Designing a nanobody against the sulfur carrier protein ThiS

The starting design is a nanobody (VHH) with no reliably predicted position on its target, the sulfur carrier protein ThiS from Eubacteriales. All structures and binding changes described here are computed predictions, not experimental observations.

Target sequence: MINVNGVPQEGCEGLSLSAVLTKLGYAESRIAVELNGQIIPRRKHLEQGVSDGDHLEVVTFVGGG

Starting nanobody: EVQLLESGGGEVQPGGSLRLSCAASGFTFSDYEMSWYRQAPGKQREWVSVITDEGLPAYAESVKGRFTISRDNAKNTLYLQMSSLRAEDTAVYYCAKLPQSAKEKGNYWGQGTLVTVKP

A model of the two together, with the target as the first chain:
């Protein structure tokens, strides 16, 4: 189980960060992600794995791109 | 070699403003997402703000509405405009170059600039 924005989430372990964000309904182009205190750049989302006990903070970019 | 040189730190009263700058060299600045972090005495470094290579910003909840990140790709400079400063904003502020390629494993950090908000 991981924590996303303070909310426990099941079924995310072993997925890439990109897959987790898709599962939870986030539009990756509109968000920044902090994993365990470290911002993960969008180009790294596909290679970044998510493990049991991980803490994610998902934050919306300001403005339109 | 990559260099990140922060400046603009100093002492300020609560409610005051400061503008931090980070002069970057040794890499193609416009290709990288850039970020500000801070570390208060006795605490772990924490994320403050990030800006994409395209210029889209995001902020930690604690600074949203008070801080503005921006970049000038022509000058290879990252900025943080800080307003409505509070005592809890006292920290060393670090500029960070985020990893982009598969060969890059972590952030590259500047040396930091101290911001002190007097109580």
């Amino acid at each position: 189980m991981i924590n996303v924005n303070g909310v426990p989430q099941e079924g995310c372990e072993g997925l890439s960060l990109s897959a987790v964000l898709t599962k939870l309904g986030y539009a990756e182009s509109r968000i920044a992600v902090e994993l365990n205190g470290q911002i993960i750049p969008r180009r790294k989302h596909l290679e970044q794995g998510v493990s049991d006990g991980d803490h994610l903070e998902v934050v919306t970019f300001v403005g339109g791109g | 070699e990559v260099q990140l040189l922060e400046s603009g730190g100093g002492e300020v009263q609560p409610g005051g403003s400061l503008r931090l700058s980070c002069a970057a060299s040794g890499f193609t600045f416009s290709d990288y997402e850039m970020s500000w972090y801070r570390q208060a005495p006795g605490k772990q470094r924490e994320w403050v703000s990030v800006i994409t290579d395209e210029g889209l910003p995001a902020y930690a909840e604690s600074v949203k509405g008070r801080f503005t990140i921006s970049r000038d790709n022509a000058k290879n400079t990252l900025y943080l405009q800080m307003s409505s400063l509070r005592a809890e904003d006292t920290a060393v502020y670090y500029c960070a170059k985020l990893p982009q390629s598969a060969k890059e494993k972590g952030n590259y950090w500047g040396q930091g600039t101290l911001v002190t908000v007097k109580p």

Residues are numbered sequentially along each chain, not by an antibody scheme. Every substitution is made in the binder, and each design is compared with the parent sequence, meaning the best one so far.

1. Does aspartate in place of Glu33 make this a better or a worse binder? A worse one, by prediction. The substitution keeps the negative charge at this CDR1 position but shortens the side chain by one carbon. Neither version settles convincingly on ThiS, so contacts cannot explain the difference. The starting design remains the parent sequence.

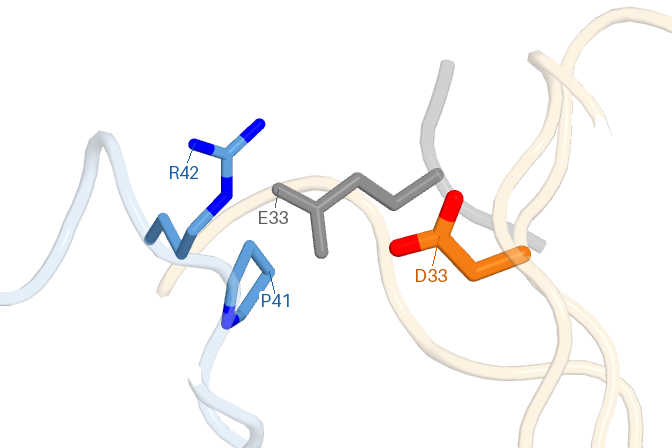
Aspartate (orange) in place of the binder's Glu33 (gray), with target residues Pro41 and Arg42 in blue. Each close-up shows one of several predicted models, with close polar atoms joined by dashes; some don't hold up in repeat predictions, and the text doesn't count them.

2. Would the design with alanine in place of Pro57 be a stronger or a weaker candidate for binding? Stronger, the prediction suggests. The binder now takes up a definite position, and Ala57 in its CDR2 forms a backbone-to-backbone hydrogen bond with target Val62. Proline has no amide hydrogen to donate and restricts the backbone, so removing it plausibly lets the two chains pair. This design becomes the parent sequence.

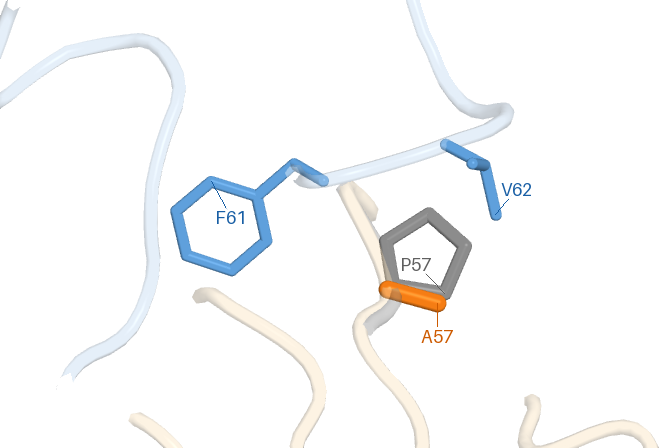
Alanine in place of Pro57, with target Phe61 and Val62.

3. Do aspartate in place of Glu33, serine in place of Pro99 and aspartate in place of Gln100 weaken or strengthen the association? They greatly weaken it in the model. In the parent sequence, Glu33 rests against target Pro41 and forms a salt bridge with target Arg42. In CDR3, Pro99 lies against target Pro41 and Lys44, and Gln100 against target Arg43. The variant has no dependable placement. All three substitutions disturb the same patch, so this design cannot apportion the blame.

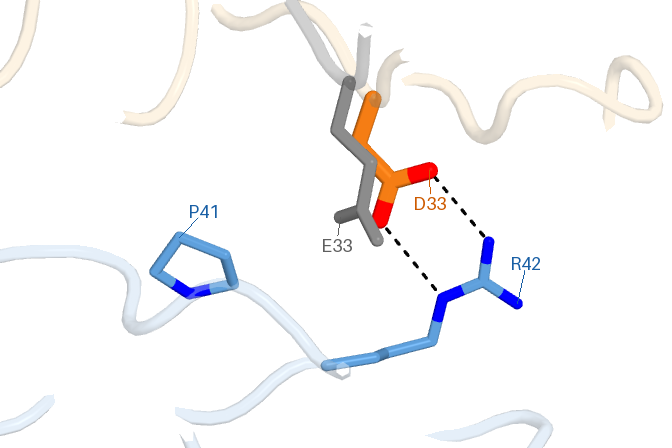
Aspartate in place of Glu33, with target Pro41 and Arg42.

4. Is the parent sequence, now carrying Ala57, improved by aspartate in place of Glu33 alone? It appears not; predicted binding worsens sharply. This substitution is enough to lose the defined binding arrangement. Since the charge is unchanged, the likely problem is reach: aspartate may be too short to cover target Pro41 and meet target Arg42 as glutamate does.

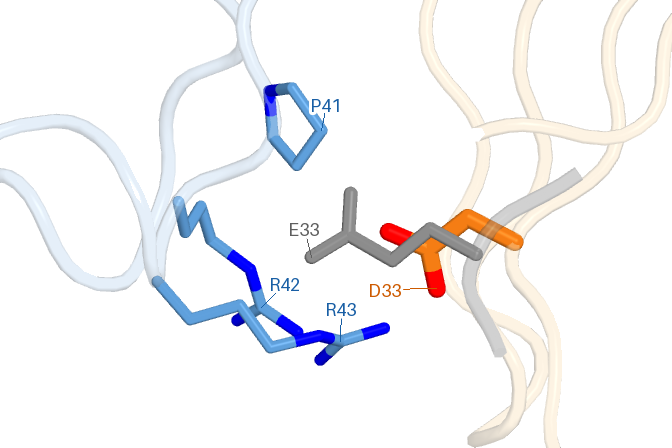
Aspartate in place of Glu33, with target Pro41, Arg42 and Arg43.

5. Does threonine in place of Asp53 give a better or a worse binder? A far worse one, as computed. Asp53 in CDR2 only grazes target Arg42 and Arg43, yet with threonine the binder can no longer be placed reliably. Such light contact does not explain so large a loss. Negative charge near the two arginines may help at a distance, or threonine's branching may distort the loop.

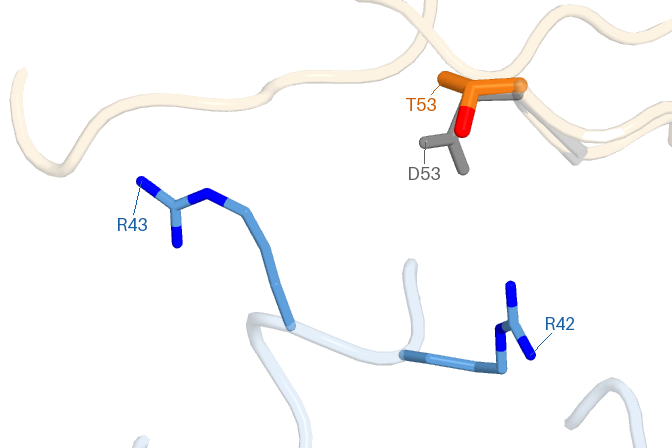
Threonine in place of Asp53, with target Arg42 and Arg43.

6. Would aspartate in place of Glu33, together with glutamine in place of Ala102, make a stronger or a weaker candidate? Weaker, according to the model. Ala102 in CDR3 only brushes target Lys44, whereas Glu33 engages target Pro41 and Arg42. The variant has no settled position, so whatever the longer, polar glutamine offers, it does not appear to make up for aspartate at position 33.

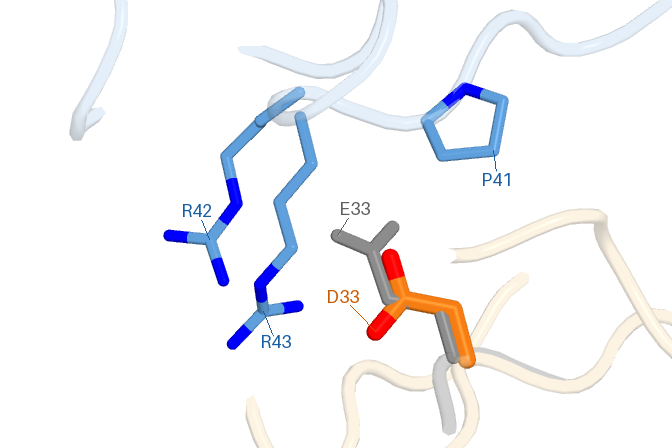
Aspartate in place of Glu33, shown with Pro41, Arg42 and Arg43 of the target.

7. Do tryptophan in place of Glu33 and leucine in place of Gly55 weaken or strengthen the association? They are predicted to strengthen it. Trp33 gives up the salt bridge but lies against target Pro41, Arg42 and Phe61. Leu55 in CDR2, like the glycine before it, hardly meets target Gly64. Elsewhere, binder Val50 loses contact with target Ile39, and binder Glu54 loses its own salt bridge to target Arg42. The broad indole ring probably repays these losses by burying more surface, although the two substitutions are not separated here. Both are carried forward.

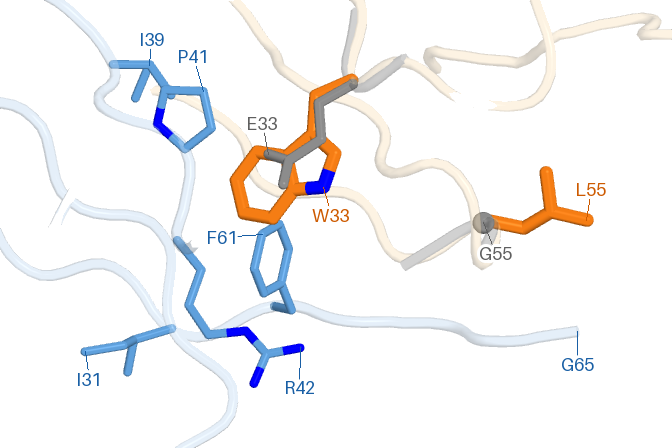
Tryptophan in place of Glu33 and leucine in place of Gly55, with target residues including Pro41, Arg42, Phe61 and Gly65.

8. Is this binder improved by arginine in place of Glu54? It appears not; modelled binding worsens. Glu54 in CDR2 skims target Gly65, and the arginine skims target Gly64, so direct contacts say little. One reasonable inference is that reversing the charge is unfavorable near a target surface bearing Arg30 and Arg42. Glu54 stays.

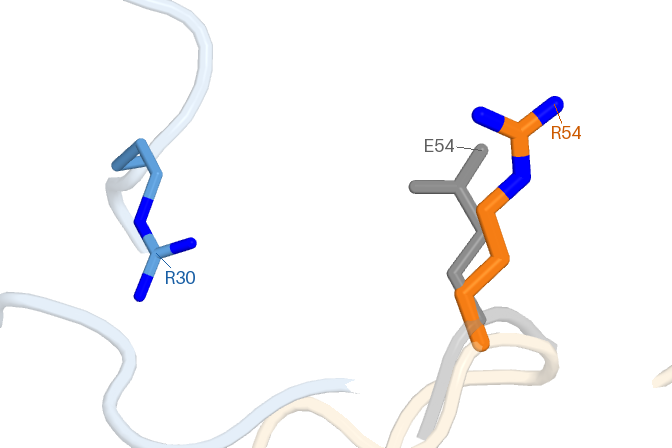
Arginine in place of Glu54, with target Arg30.

9. Do threonine in place of Tyr59 and asparagine in place of Leu98 turn this into a better or a worse binder? A worse one, by prediction. Tyr59 in CDR2 leans on target Val62, and Leu98 in CDR3 covers target Ile39 and Pro41. The variant lacks a clear binding position. Both replacements offer less nonpolar surface to these hydrophobic partners, and either could be responsible.

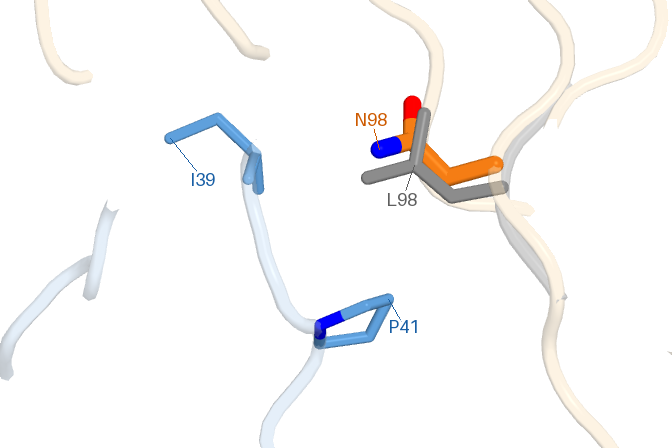
Asparagine in place of Leu98, with target Ile39 and Pro41.

10. Would the design with glutamate in place of Trp33 and threonine in place of Ala57 be a stronger or a weaker candidate? Weaker, the calculation suggests. Glu33 keeps the contact with target Pro41 but not tryptophan's contacts with target Arg42 and Phe61. Thr57 retains the backbone pairing with target Val62 and adds another hydrogen bond to that residue's backbone. Binder Val50 regains target Ile39, and binder Glu54 regains its salt bridge to target Arg42. These gains may be worth less than the lost aromatic packing, though a cost from threonine cannot be excluded.

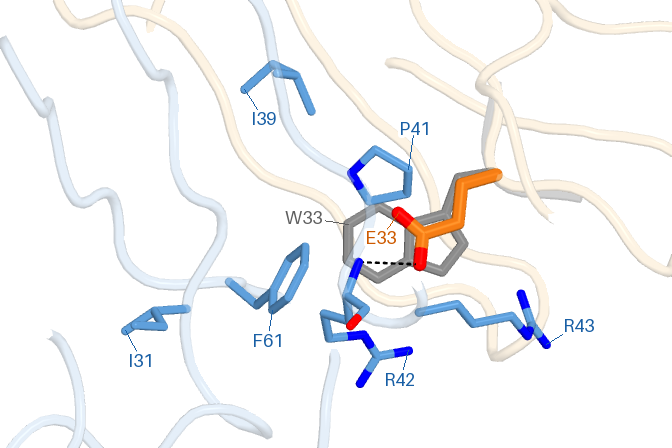
Glutamate in place of Trp33, with target residues including Ile39, Pro41, Arg42 and Phe61.

11. Do aspartate in place of Trp33, glycine in place of Leu55 and threonine in place of Ala57 weaken or strengthen the association? They weaken it severely in the prediction. The parent sequence has tryptophan against target Pro41, Arg42 and Phe61, leucine just reaching target Gly64, and alanine bonded to target Val62. No trustworthy arrangement remains in the variant. The result fits aspartate's earlier showing at position 33, but the other substitutions may contribute.

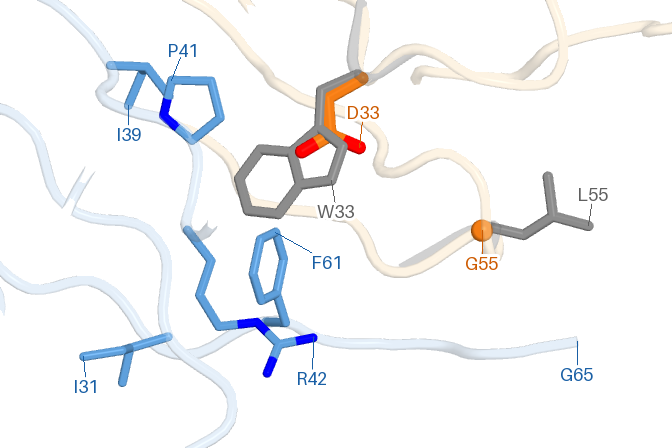
Aspartate in place of Trp33 and glycine in place of Leu55, overlaid on the parent sequence's pose, with target residues including Pro41, Arg42, Phe61 and Gly65.

12. Is this binder improved by isoleucine in place of Thr52? It appears not; computed binding becomes much worse. Thr52 in CDR2 sits against target Phe61, and with isoleucine the binder's position becomes uncertain. A more hydrophobic side chain might seem to suit an aromatic neighbor, but the site may lack room for isoleucine's shape, or the loop may need a polar group here.

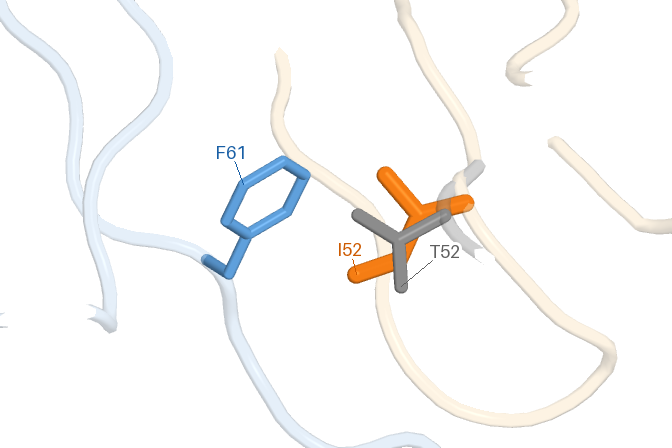
Isoleucine in place of Thr52, with target Phe61.

13. Do leucine in place of Trp33, tyrosine in place of Pro99 and aspartate in place of Ala102 make a better or a worse binder? A far worse one, as modelled. Beforehand, Trp33 spans target Pro41, Arg42 and Phe61, Pro99 fits against target Pro41 and Lys44, and Ala102 lightly touches target Lys44 and Glu47. Afterward, no convincing complex emerges. Leucine may cover too little, tyrosine may crowd or loosen CDR3, and aspartate may repel target Glu47; these possibilities cannot be told apart.

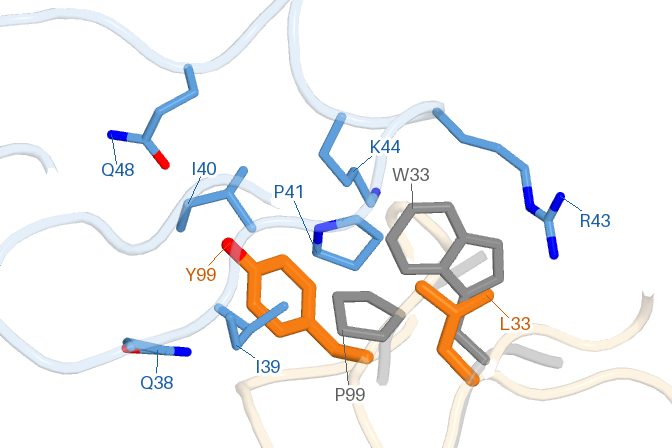
Leucine in place of Trp33 and tyrosine in place of Pro99, with target residues including Ile39, Pro41, Arg43 and Lys44.

14. Would the design with arginine in place of Gln100 be a stronger or a weaker candidate? Stronger, the model indicates. Like glutamine, the new arginine lies against target Arg43, but it also brings two positive charges close together. The contacts do not readily explain the gain. Arginines can stack their flat guanidinium groups, and such packing might outweigh the repulsion. Arg100 joins the parent sequence.

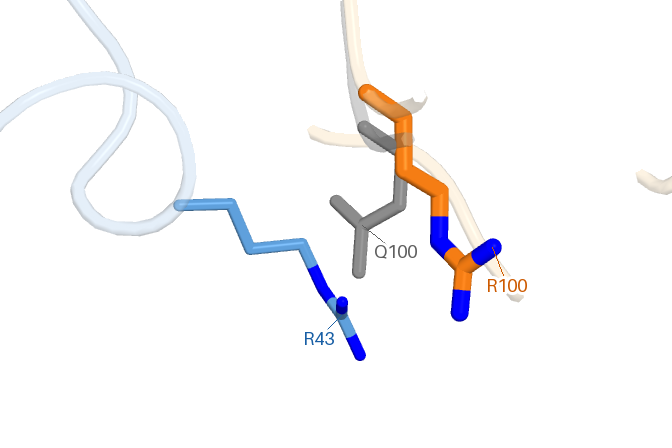
Arginine in place of Gln100, with target Arg43.

15. Do isoleucine in place of Trp33, tryptophan in place of Ala57 and glutamine in place of Asn107 weaken or strengthen the association? They are expected to weaken it greatly. In the parent sequence, Trp33 now contacts target Ile39 as well as Pro41, Arg42 and Phe61. Binder Ala57 pairs with target Val62, and Asn107 in CDR3 hydrogen-bonds to target Gln38. The variant cannot be positioned with confidence. Lost ring surface, crowding at the backbone pairing or a displaced amide could each be responsible.

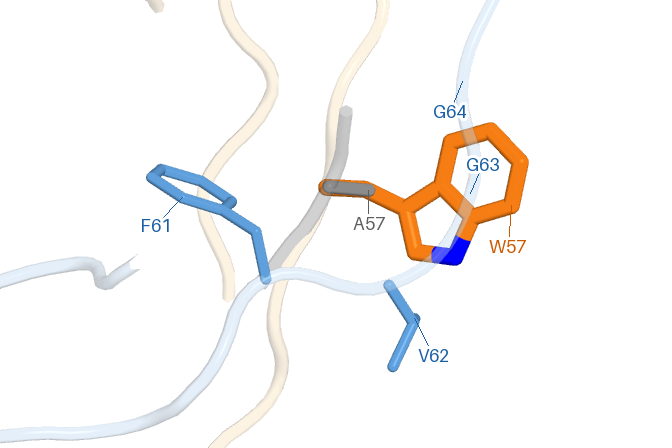
Tryptophan in place of Ala57, with target Phe61, Val62, Gly63 and Gly64.

16. Is this binder improved by asparagine in place of Thr52, glutamate in place of Asp53 and serine in place of Lys103? It appears so; predicted binding improves. Asn52 keeps threonine's contact with target Phe61, and binder Val50 now meets that ring too. Binder positions 53 and 103 make no lasting target contact before or after. Position 52 stays small and polar and position 53 stays acidic, which may be why these replacements are tolerated where isoleucine and threonine are not. No single substitution can be credited, and all three are kept.

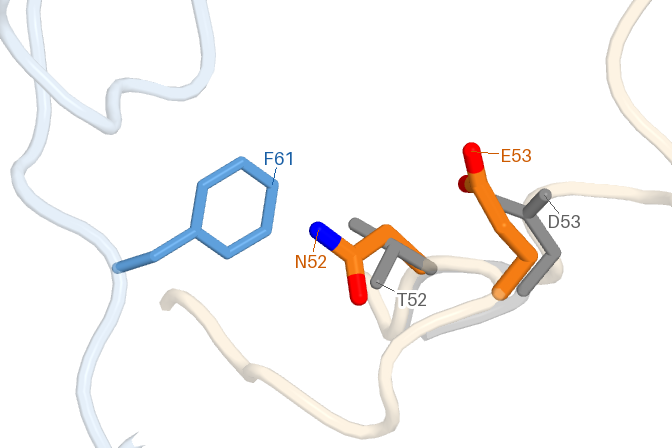
Asparagine in place of Thr52 and glutamate in place of Asp53, with target Phe61.

Design 16 is the best overall, with a confidently modelled interface and far better predicted binding than the start. It differs from the starting nanobody by Trp33, Asn52, Glu53, Leu55, Ala57, Arg100 and Ser103.

Final nanobody: EVQLLESGGGEVQPGGSLRLSCAASGFTFSDYWMSWYRQAPGKQREWVSVINEELLAAYAESVKGRFTISRDNAKNTLYLQMSSLRAEDTAVYYCAKLPRSASEKGNYWGQGTLVTVKP

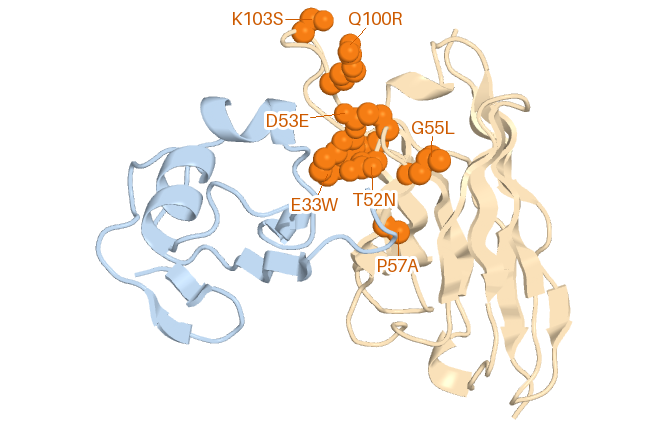
The whole final complex, with ThiS in pale blue, the binder in pale orange and the side chains that differ from the start as orange spheres.

The predictions favor a binder that covers the hydrophobic surface formed by target Ile39, Pro41 and Phe61. In the binder, that means a broad aromatic side chain at position 33, supported by nonpolar Leu98, Pro99 and Val50, with a small polar residue at 52. They also favor alanine at 57, whose backbone can pair with target Val62. On either side of it, binder Leu56 and Ala58 add packing against target Phe61. The framework contributes too: Trp47 lies against target Glu34, Ile39 and Val59, and Tyr37 hydrogen-bonds to the backbone of target Ile39.

Around this core, the predictions favor acidic residues at binder positions 53 and 54, with Glu54 ending in a salt bridge to target Arg30. Charge matching is not a complete guide, however, since arginine is preferred to glutamine at 100, beside target Arg43. Nearby, the backbones of binder Ser101 and Glu104 hydrogen-bond to target Lys44. The choices to avoid are aspartate at 33, isoleucine at 52, threonine at 53, arginine at 54 and proline at 57. Aliphatic residues at 33, tryptophan at 57 and replacements of binder Tyr59, Leu98 or Pro99 also look unfavorable, though that evidence comes only from combined substitutions.